The target is the transcriptional activator Ogr/delta from Desulfovibrionaceae.

Target sequence: MRIICDRCKSKAIITTTRELTPQFRKLYCACTNPECGHTFVVNVEFSHTLSPSALDLPDTVRQALRSCSTPTQARQVLAG

Starting minibinder: SNLSPAERARIRRLIRVTKRQLRFLEMSIADNDEQIAALRAALAAGDGDPDEIEARIAETKRIKRNNQALHRRNMRVLRELQAML

Modelled complex:
Amino acid sequence: MRIICDRCKSKAIITTTRELTPQFRKLYCACTNPECGHTFVVNVEFSHTLSPSALDLPDTVRQALRSCSTPTQARQVLAG
Amino acid sequence: SNLSPAERARIRRLIRVTKRQLRFLEMSIADNDEQIAALRAALAAGDGDPDEIEARIAETKRIKRNNQALHRRNMRVLRELQAML
Repeated sequence: MRIICDRCKSKAIITTTRELTPQFRKLYCACTNPECGHTFVVNVEFSHTLSPSALDLPDTVRQALRSCSTPTQARQVLAG
Repeated sequence: SNLSPAERARIRRLIRVTKRQLRFLEMSIADNDEQIAALRAALAAGDGDPDEIEARIAETKRIKRNNQALHRRNMRVLRELQAML
């Protein structure tokens, strides 16, 4: 992952990481421009789901979906 | 001397900035070593996924090498700035 210093636009390096949860970590950063010297923290966080996981489906529905060959068949499984 | 008072003041400010970043990098390198030691202990204890732990050790070693490279660069900059005074 590329980190850019917000003060001088030079590249910054990640100096250490701290994972607080599997969905949230802190990146401690230092700017590589010797005339800047900015140090800062970037947070990396899970935001939101775009499509739900198939793991949210019951096993019987998941088995039925594996045997579908068309979108129409899959829609019928999900409706039932 | 060859430097105006304004130029000397600018050089002294840059020295302070460089020293501050050197201290930050030294703390970060110590953190990197502590994290590697903890990951190695977890690997030896069978605590967690060994492939994930090995990947995390490799990443932390890469981060440490980047810190050391920037530290060496900042040490050179510091020596050059001090020589100008």

Every structure and binding outcome here is computed, not measured.

Problem: The binder's Leu14 rests against target Glu35, and its Phe24 against target Thr15, Ala30 and Thr39. With Leu14Lys and Phe24Leu, is binding tightened or loosened?

Solution: Greatly loosened, the prediction says, and no reliable complex emerges. Leucine may cover too little of the surface under the ring, though the new lysine could also be responsible. The starting sequence remains the working design.

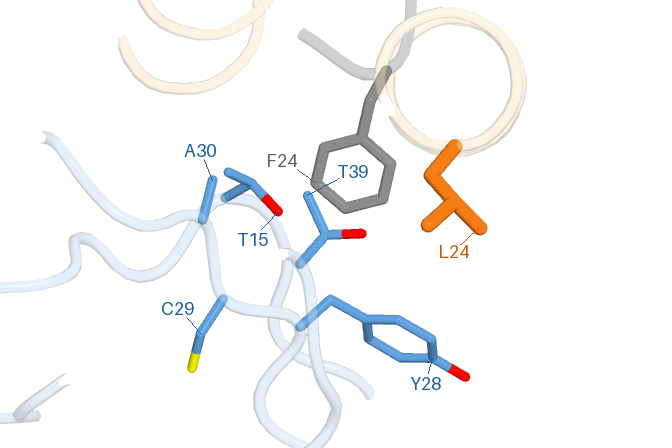
Phe24Leu, with the old side chain in gray, the new one in orange, and target Thr15, Tyr28, Cys29, Ala30 and Thr39 in blue. Dashes in these pictures mark polar contacts in a single prediction; the text counts only contacts that most of the models share.

Problem: Binder Ile63 touches target Ile14 and Thr15, while binder Arg8 and Ala30 make no lasting contact. How does the Arg8Lys, Ala30Lys and Ile63Met variant stack up against the working design?

Solution: Ahead on predicted binding, so it becomes the working design. Met63 reaches target Ile14, Thr16 and Thr17. Binder Gln21 adds a hydrogen bond to the target's Gly37 backbone, and binder Phe24 picks up target Tyr28 and Cys29. Flexible methionine may follow this strand better, although the lysines could contribute.

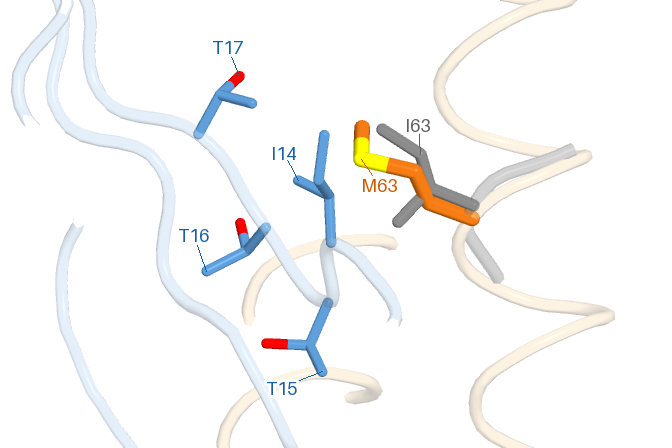
Ile63Met beside target Ile14, Thr15, Thr16 and Thr17.

Problem: Binder Leu14 now only grazes target Glu35, as binder Asn66 does target Ile13. Do Leu14Tyr and Asn66Gln weaken or strengthen binding?

Solution: They weaken predicted binding sharply. Tyr14 lies against target Glu35, Gln66 brushes target Ile13 and Ile14, and binder Arg73 meets target Pro34. However, binder Gln21 loses its bond to target Gly37, perhaps because the bulkier side chains shift the helices.

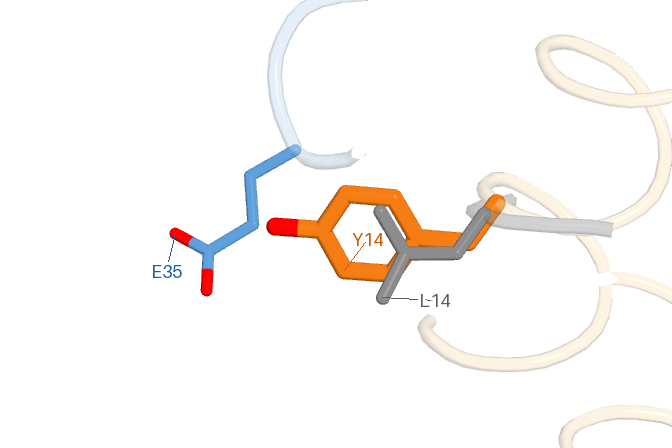
Leu14Tyr beside target Glu35.

Problem: Binder Leu14 skims target Glu35, binder Val17 covers target Gly37, and binder Arg73 touches target Thr32 and hydrogen-bonds to its backbone. Are Leu14Glu, Val17Ala and Arg73Glu together positive, negative or null for affinity?

Solution: Strongly negative in the prediction, with no convincing bound arrangement. Plausibly Glu14 repels target Glu35, alanine leaves a gap, and Glu73 cannot donate the hydrogen bond.

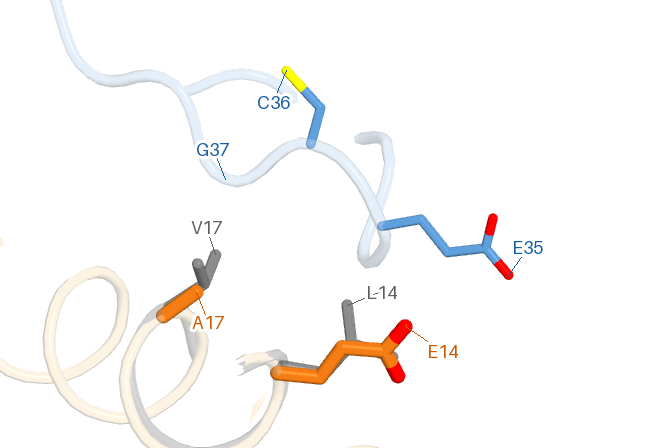
Leu14Glu and Val17Ala, laid onto the earlier design's pose, with target Glu35, Cys36 and Gly37.

Problem: Binder Asn66 sits at the fringe of target Ile13, and binder Met84 has no stable target partner. Would Asn66Asp and Met84Gln be expected to raise or lower binding?

Solution: Raise it, most likely, and both mutations join the working design. Asp66 still only grazes target Ile13, and Gln84 stays out of contact. The salt bridge from binder Arg10 to target Glu35, seen in the starting design, returns, but the mutated residues' own contacts do not explain the gain.

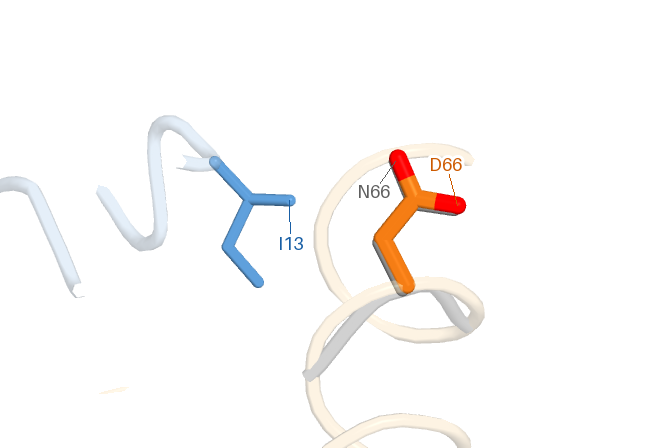
Asn66Asp beside target Ile13.

Problem: Binder Leu14 leans on target Glu35. Binder Gln21 touches target Ala30 and Gly37 and hydrogen-bonds to the target backbone at Cys31 and Gly37. Does the Leu14Ile and Gln21Tyr variant bind more tightly than the working design?

Solution: No, less tightly, as modelled. Ile14 loses contact. Tyr21 keeps the packing and adds target Thr39, but bonds only to target Cys31. The binder's Arg10 salt bridge and Val17 contact also go. Glutamine's amide, both donor and acceptor, may suit this backbone better than a large ring.

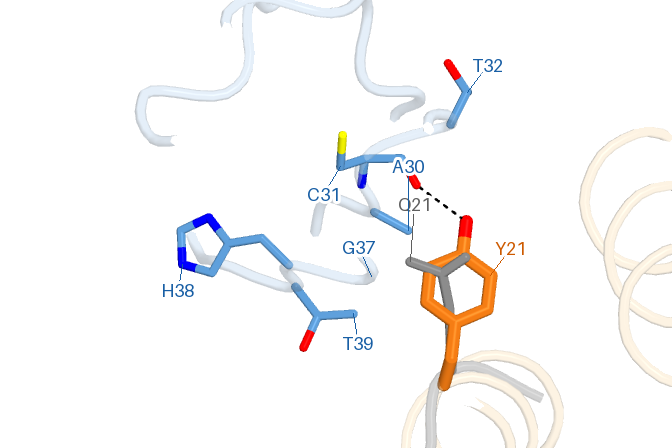
Gln21Tyr with target Ala30, Cys31, Thr32, Gly37, His38 and Thr39.

Problem: Binder Leu25 brushes target Thr15, binder Gln35 hydrogen-bonds to the target's Thr17 backbone, and binder Val77 sits against target Pro34. With Leu25Arg, Gln35Asn and Val77Asn, is binding tightened or loosened?

Solution: Loosened a great deal, by the look of the prediction, which cannot place the binder reliably. Asn35 may fall short of the backbone, and polar Asn77 seems a poor partner for proline's ring. The arginine could also interfere.

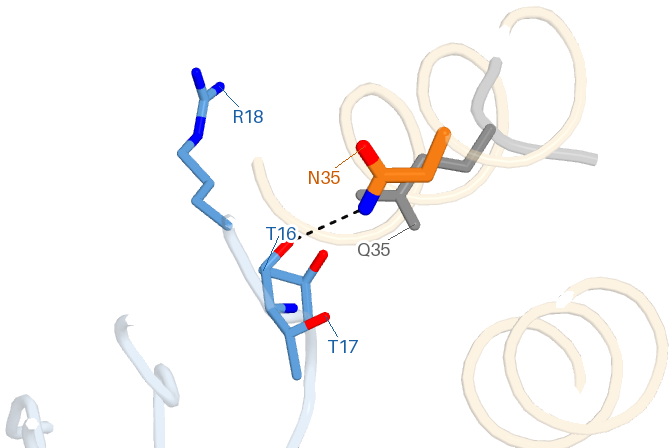
Gln35Asn near target Thr16, Thr17 and Arg18.

Problem: Binder Asn32 hydrogen-bonds to the target's Thr15 backbone, and binder Leu70 meets target Ile13. How does the Asn32Asp and Leu70Phe variant stack up against the working design?

Solution: Far behind on computed binding, with no dependable docking geometry. Aspartate lacks asparagine's hydrogen-bond donor and brings a charge that is costly to bury, while phenylalanine may crowd the site. Either could account for the loss.

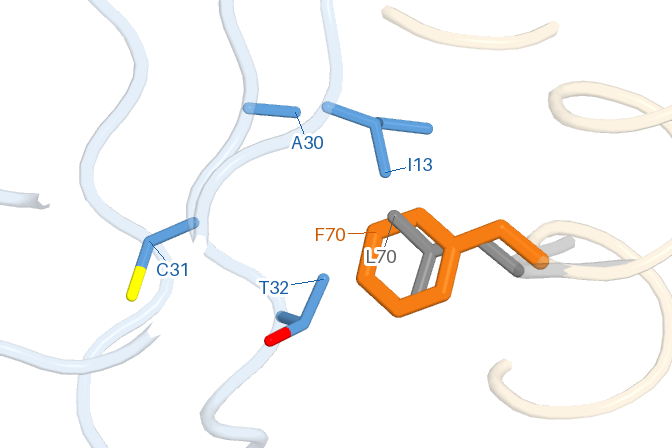
Leu70Phe with target Ile13, Ala30, Cys31 and Thr32.

Problem: Neither Arg16 nor Lys61 of the binder holds a target contact. Do Arg16Lys and Lys61Glu weaken or strengthen binding?

Solution: Neither; predicted binding is about steady, and the working design stands. The replacements also stay clear of the target, which probably explains why even a charge reversal is tolerated.

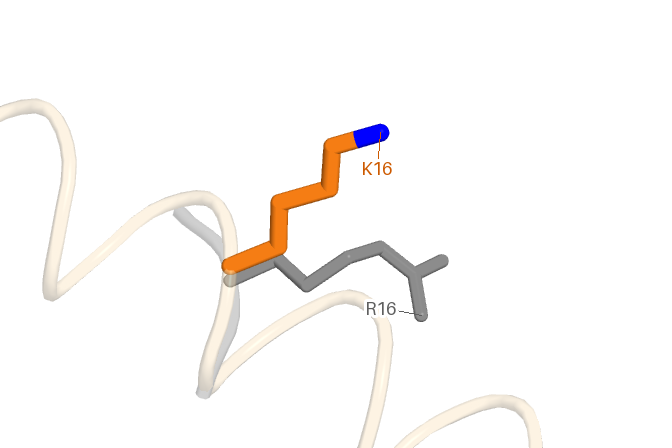
Arg16Lys, with no target residue close enough to draw.

Problem: Binder Ser28 touches and hydrogen-bonds to target Thr15, binder Val77 contacts target Pro34, and binder Asp51 is off the interface. Would you rate Ser28Ala, Asp51Pro and Val77Ile as positive, negative or null for affinity?

Solution: Negative, the calculation suggests. Ile77 still meets target Pro34, and Pro51 makes no contact. Ala28 touches target Thr15 without the hydrogen bond, and binder Gln21 lets go of target Gly37. The missing hydroxyl is a reasonable suspect, though it is not tested alone.

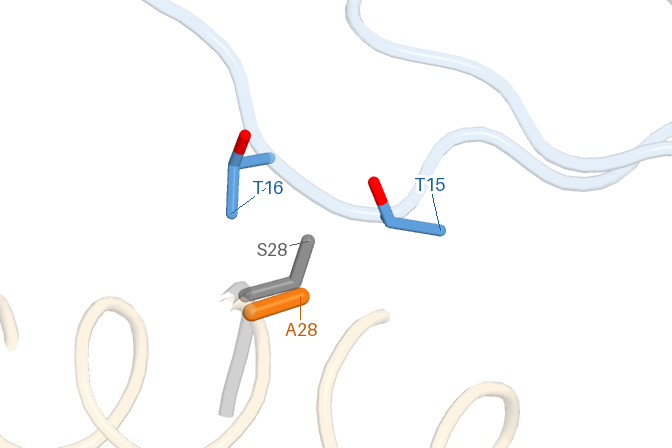
Ser28Ala beside target Thr15 and Thr16.

Problem: Binder Asp66 lightly touches target Ile13, and binder Arg73 bonds to the target's Thr32 backbone. Relative to the working design, would Asp66Met and Arg73Gln raise or lower binding?

Solution: They are expected to lower it substantially. Met66 settles against target Ile13, but Gln73 merely skims target Thr32 and Pro34. The binder also loses its Arg10 salt bridge, Gln21's contact with target Ala30 and Phe24's with target Tyr28. Extra hydrophobic contact apparently cannot make up for a looser hold on the target loop.

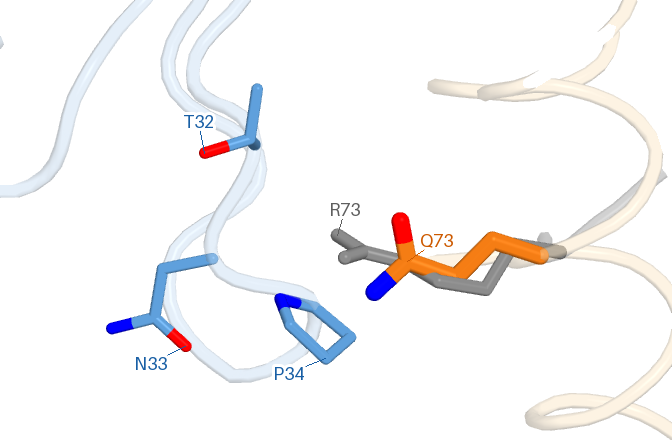
Arg73Gln near target Thr32, Asn33 and Pro34.

Problem: Binder Arg23 has no regular target partner, while binder Ser28 hydrogen-bonds to target Thr15. Does the Arg23Lys and Ser28Ala variant bind more tightly than the working design?

Solution: No, it is predicted to bind less tightly. Lys23 stays off the target, and Ala28 again keeps its packing but forfeits the bond. Binder Gln21 loses target Ala30 and its bond to target Gly37, and binder Phe24 loses target Tyr28. Two setbacks sharing Ser28Ala suggest that the hydroxyl helps seat the first helix.

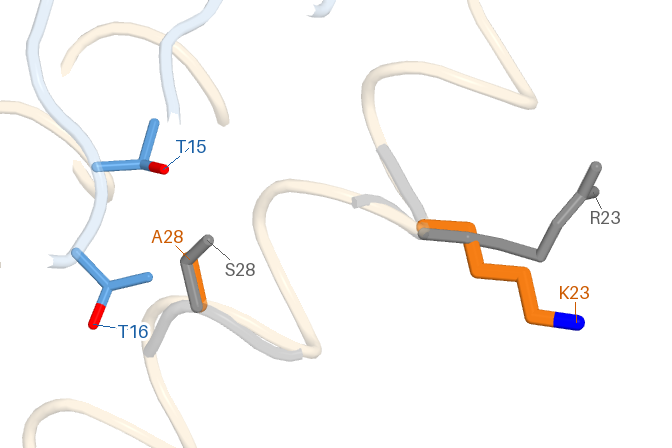
Ser28Ala and Arg23Lys with target Thr15 and Thr16.

Problem: Binder Val17 lies over target Gly37, and binder Arg73 donates a hydrogen bond to the target's Thr32 backbone. With Val17Ala and Arg73Lys, is binding tightened or loosened?

Solution: Markedly loosened, as computed. Lys73 preserves the bond and touches target Pro34, but Ala17 no longer reaches the target. Binder Arg10 and Leu14 release target Glu35, and binder Gln21 slips off target Ala30. Since glycine has no side chain, the binder probably has to supply the bulk there, though Lys73 may share the blame.

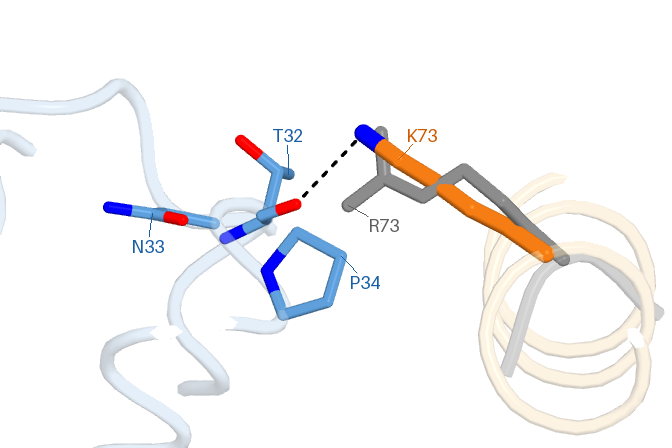
Arg73Lys near target Thr32, Asn33 and Pro34.

Problem: Binder Phe24 spans target Thr15, Tyr28, Cys29, Ala30 and Thr39, and binder Ser28 bonds to that same Thr15. How does the Phe24Tyr and Ser28Gln variant compare with the working design?

Solution: It falls far behind on predicted binding. Both new residues touch and hydrogen-bond to target Thr15, yet the ring's only other remaining partner is target Thr39. Binder Arg10, Val17 and Gln21 lose contacts too. Larger polar groups may wedge apart surfaces that previously fit closely.

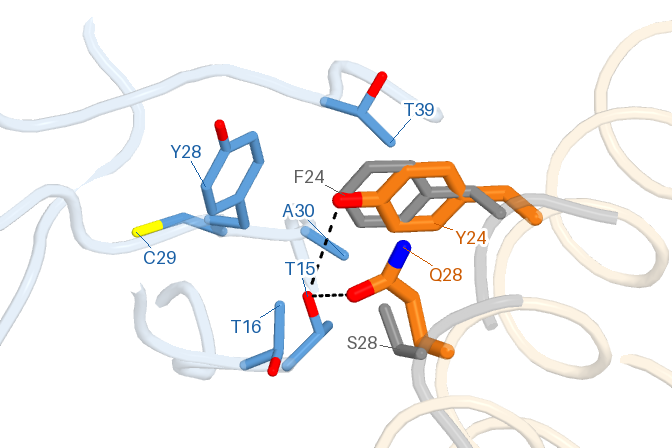
Phe24Tyr and Ser28Gln with target Thr15, Thr16, Tyr28, Cys29, Ala30 and Thr39.

Problem: Binder Val17 contacts target Gly37, whereas binder Thr18 and Ile36 have no consistent target contact. Do Val17Ile, Thr18Ile and Ile36Leu weaken or strengthen binding?

Solution: Neither; modelled binding hardly moves, and the mutations are not kept. Ile17 still covers target Gly37, Ile18 grazes target Pro34, and Leu36 stays clear. The binder's Arg10 salt bridge disappears at no evident cost, hinting that it is dispensable.

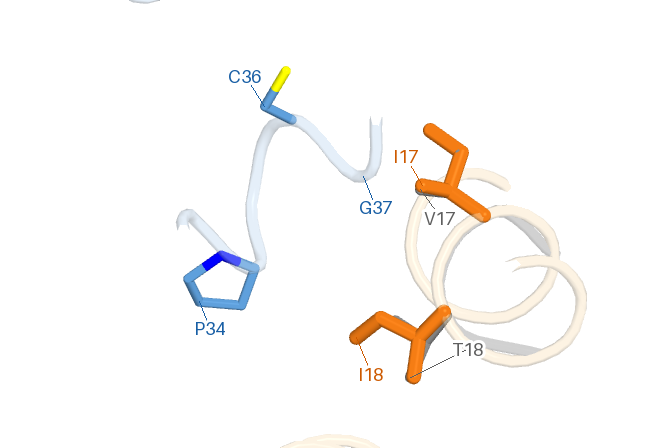
Val17Ile and Thr18Ile near target Pro34, Cys36 and Gly37.

Problem: Binder Asp31 touches and hydrogen-bonds to target Thr16 and forms a salt bridge with target Arg18. Binder Met63 lies along target Ile14, Thr16 and Thr17. Are Asp31Gln and Met63Asn positive, negative or null for affinity?

Solution: Heavily negative, by prediction, and the binder finds no trustworthy position. Removing a charge pair and a long hydrophobic side chain together probably undoes the hold on this strand.

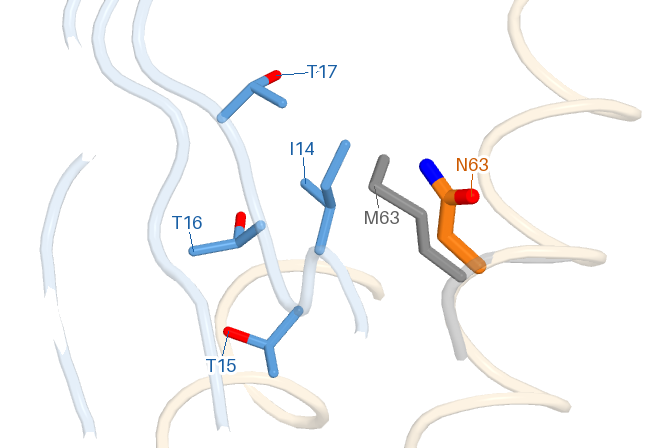
Met63Asn, laid onto the earlier design's pose, with target Ile14, Thr15, Thr16 and Thr17.

Problem: Binder Val17 rests on target Gly37, and binder Ala42 and Lys61 lie outside the interface. Would Val17Ile, Ala42Lys and Lys61Glu be expected to raise or lower binding?

Solution: Neither; expected binding is about the same, so the working design is unchanged. Ile17 keeps the contact, and the other two make none. Isoleucine, branched like valine, seems an adequate substitute.

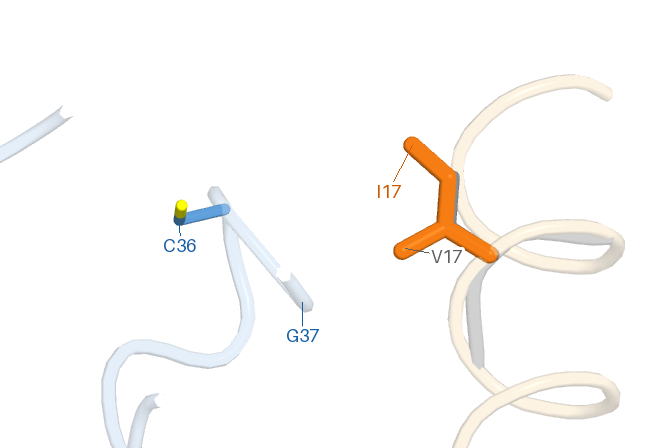
Val17Ile beside target Cys36 and Gly37.

Problem: Binder Val17 touches target Gly37, and binder Phe24 covers target Thr15, Tyr28, Cys29, Ala30 and Thr39. Does the Val17Leu and Phe24Leu variant bind more tightly than the working design?

Solution: No, far less tightly, according to the prediction. Leu17 retains target Gly37 and binder Asp66 closes on target Ile13, but Leu24 reaches only target Thr39. Binder Gln21 also loses target Ala30 and Gly37. Loss of the broad, flat ring is the likelier cause, although Leu17 may contribute.

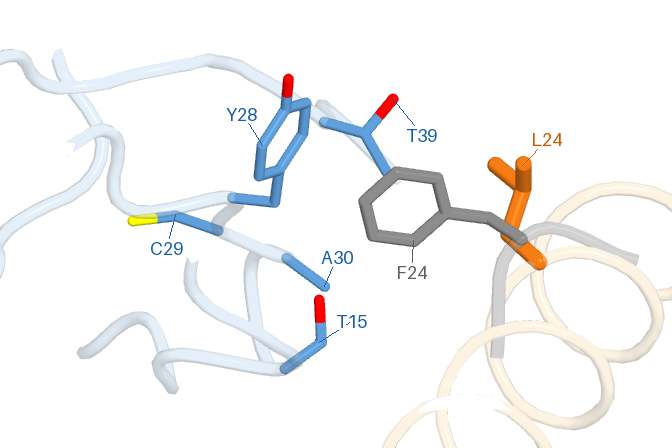
Phe24Leu with target Thr15, Tyr28, Cys29, Ala30 and Thr39.

Problem: The binder's Ser4, in a loop, and its Pro5 and Met27, in the first helix, make no sustained target contact. With Ser4Thr, Pro5Ala and Met27Phe, is binding tightened or loosened?

Solution: Seemingly neither, as modelled, and the variant is set aside. None of the replacements engages the target, and the binder's Arg10 salt bridge again drops out without apparent penalty.

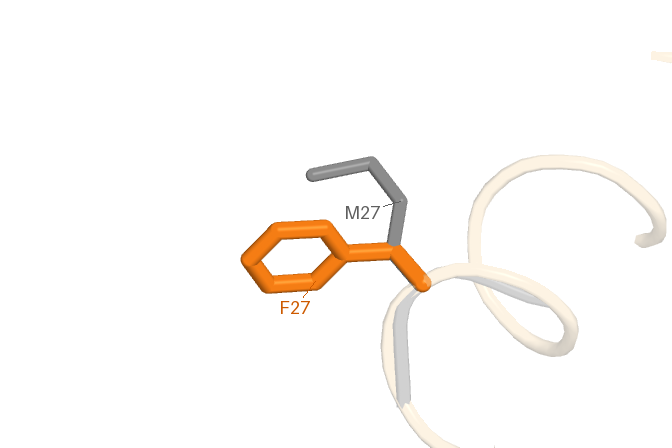
Met27Phe, with no target residue close enough to draw.

The best design overall carries Arg8Lys, Ala30Lys, Ile63Met, Asn66Asp and Met84Gln. It is predicted to bind far better than the start, with a confidently modelled interface.

Final sequence: SNLSPAEKARIRRLIRVTKRQLRFLEMSIKDNDEQIAALRAALAAGDGDPDEIEARIAETKRMKRDNQALHRRNMRVLRELQAQL

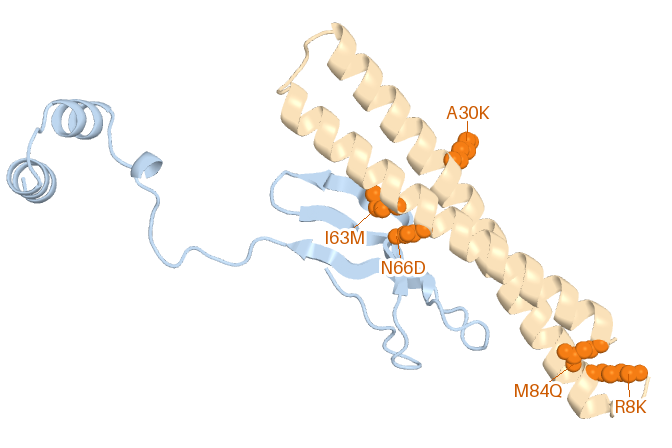
The whole final complex, with the target in pale blue, the binder in pale orange and the side chains that differ from the start as orange spheres.

So what does this target want? Mutations always come in groups here, so each preference is an inference. Against the target's strands, the predictions favor phenylalanine at binder position 24, spread across target Thr15, Tyr28, Cys29, Ala30 and Thr39. Hydrophobic support comes from binder Met63, along target Ile14, Thr16 and Thr17, and binder Leu70, on target Ile13. Polar residues complete the fit: binder Ser28, Asn32 and Asn67 hydrogen-bond to target Thr15, binder Gln35 to the target's Thr17 backbone, and the binder's acidic Asp31 pairs with target Thr16 and Arg18.

Around the target's loop, the predictions favor glutamine at binder position 21, bonding to the backbone of target Cys31 and Gly37, and valine or isoleucine at binder position 17 to cover that glycine. They also favor keeping binder Leu14 against target Glu35, binder Arg73 on the target's Thr32 backbone and binder Val77 against target Pro34. The binder's Arg10 salt bridge looks optional, and several positions off the interface tolerate change.

The predictions argue against shrinking binder residues 17 or 24, removing the hydroxyl at 28, enlarging the polar residues at 21 or 28, and trading the hydrophobic residues at 14, 63 or 77 for polar ones. A new contact appears to be worth little if making it unseats the binder's Gln21 or Phe24.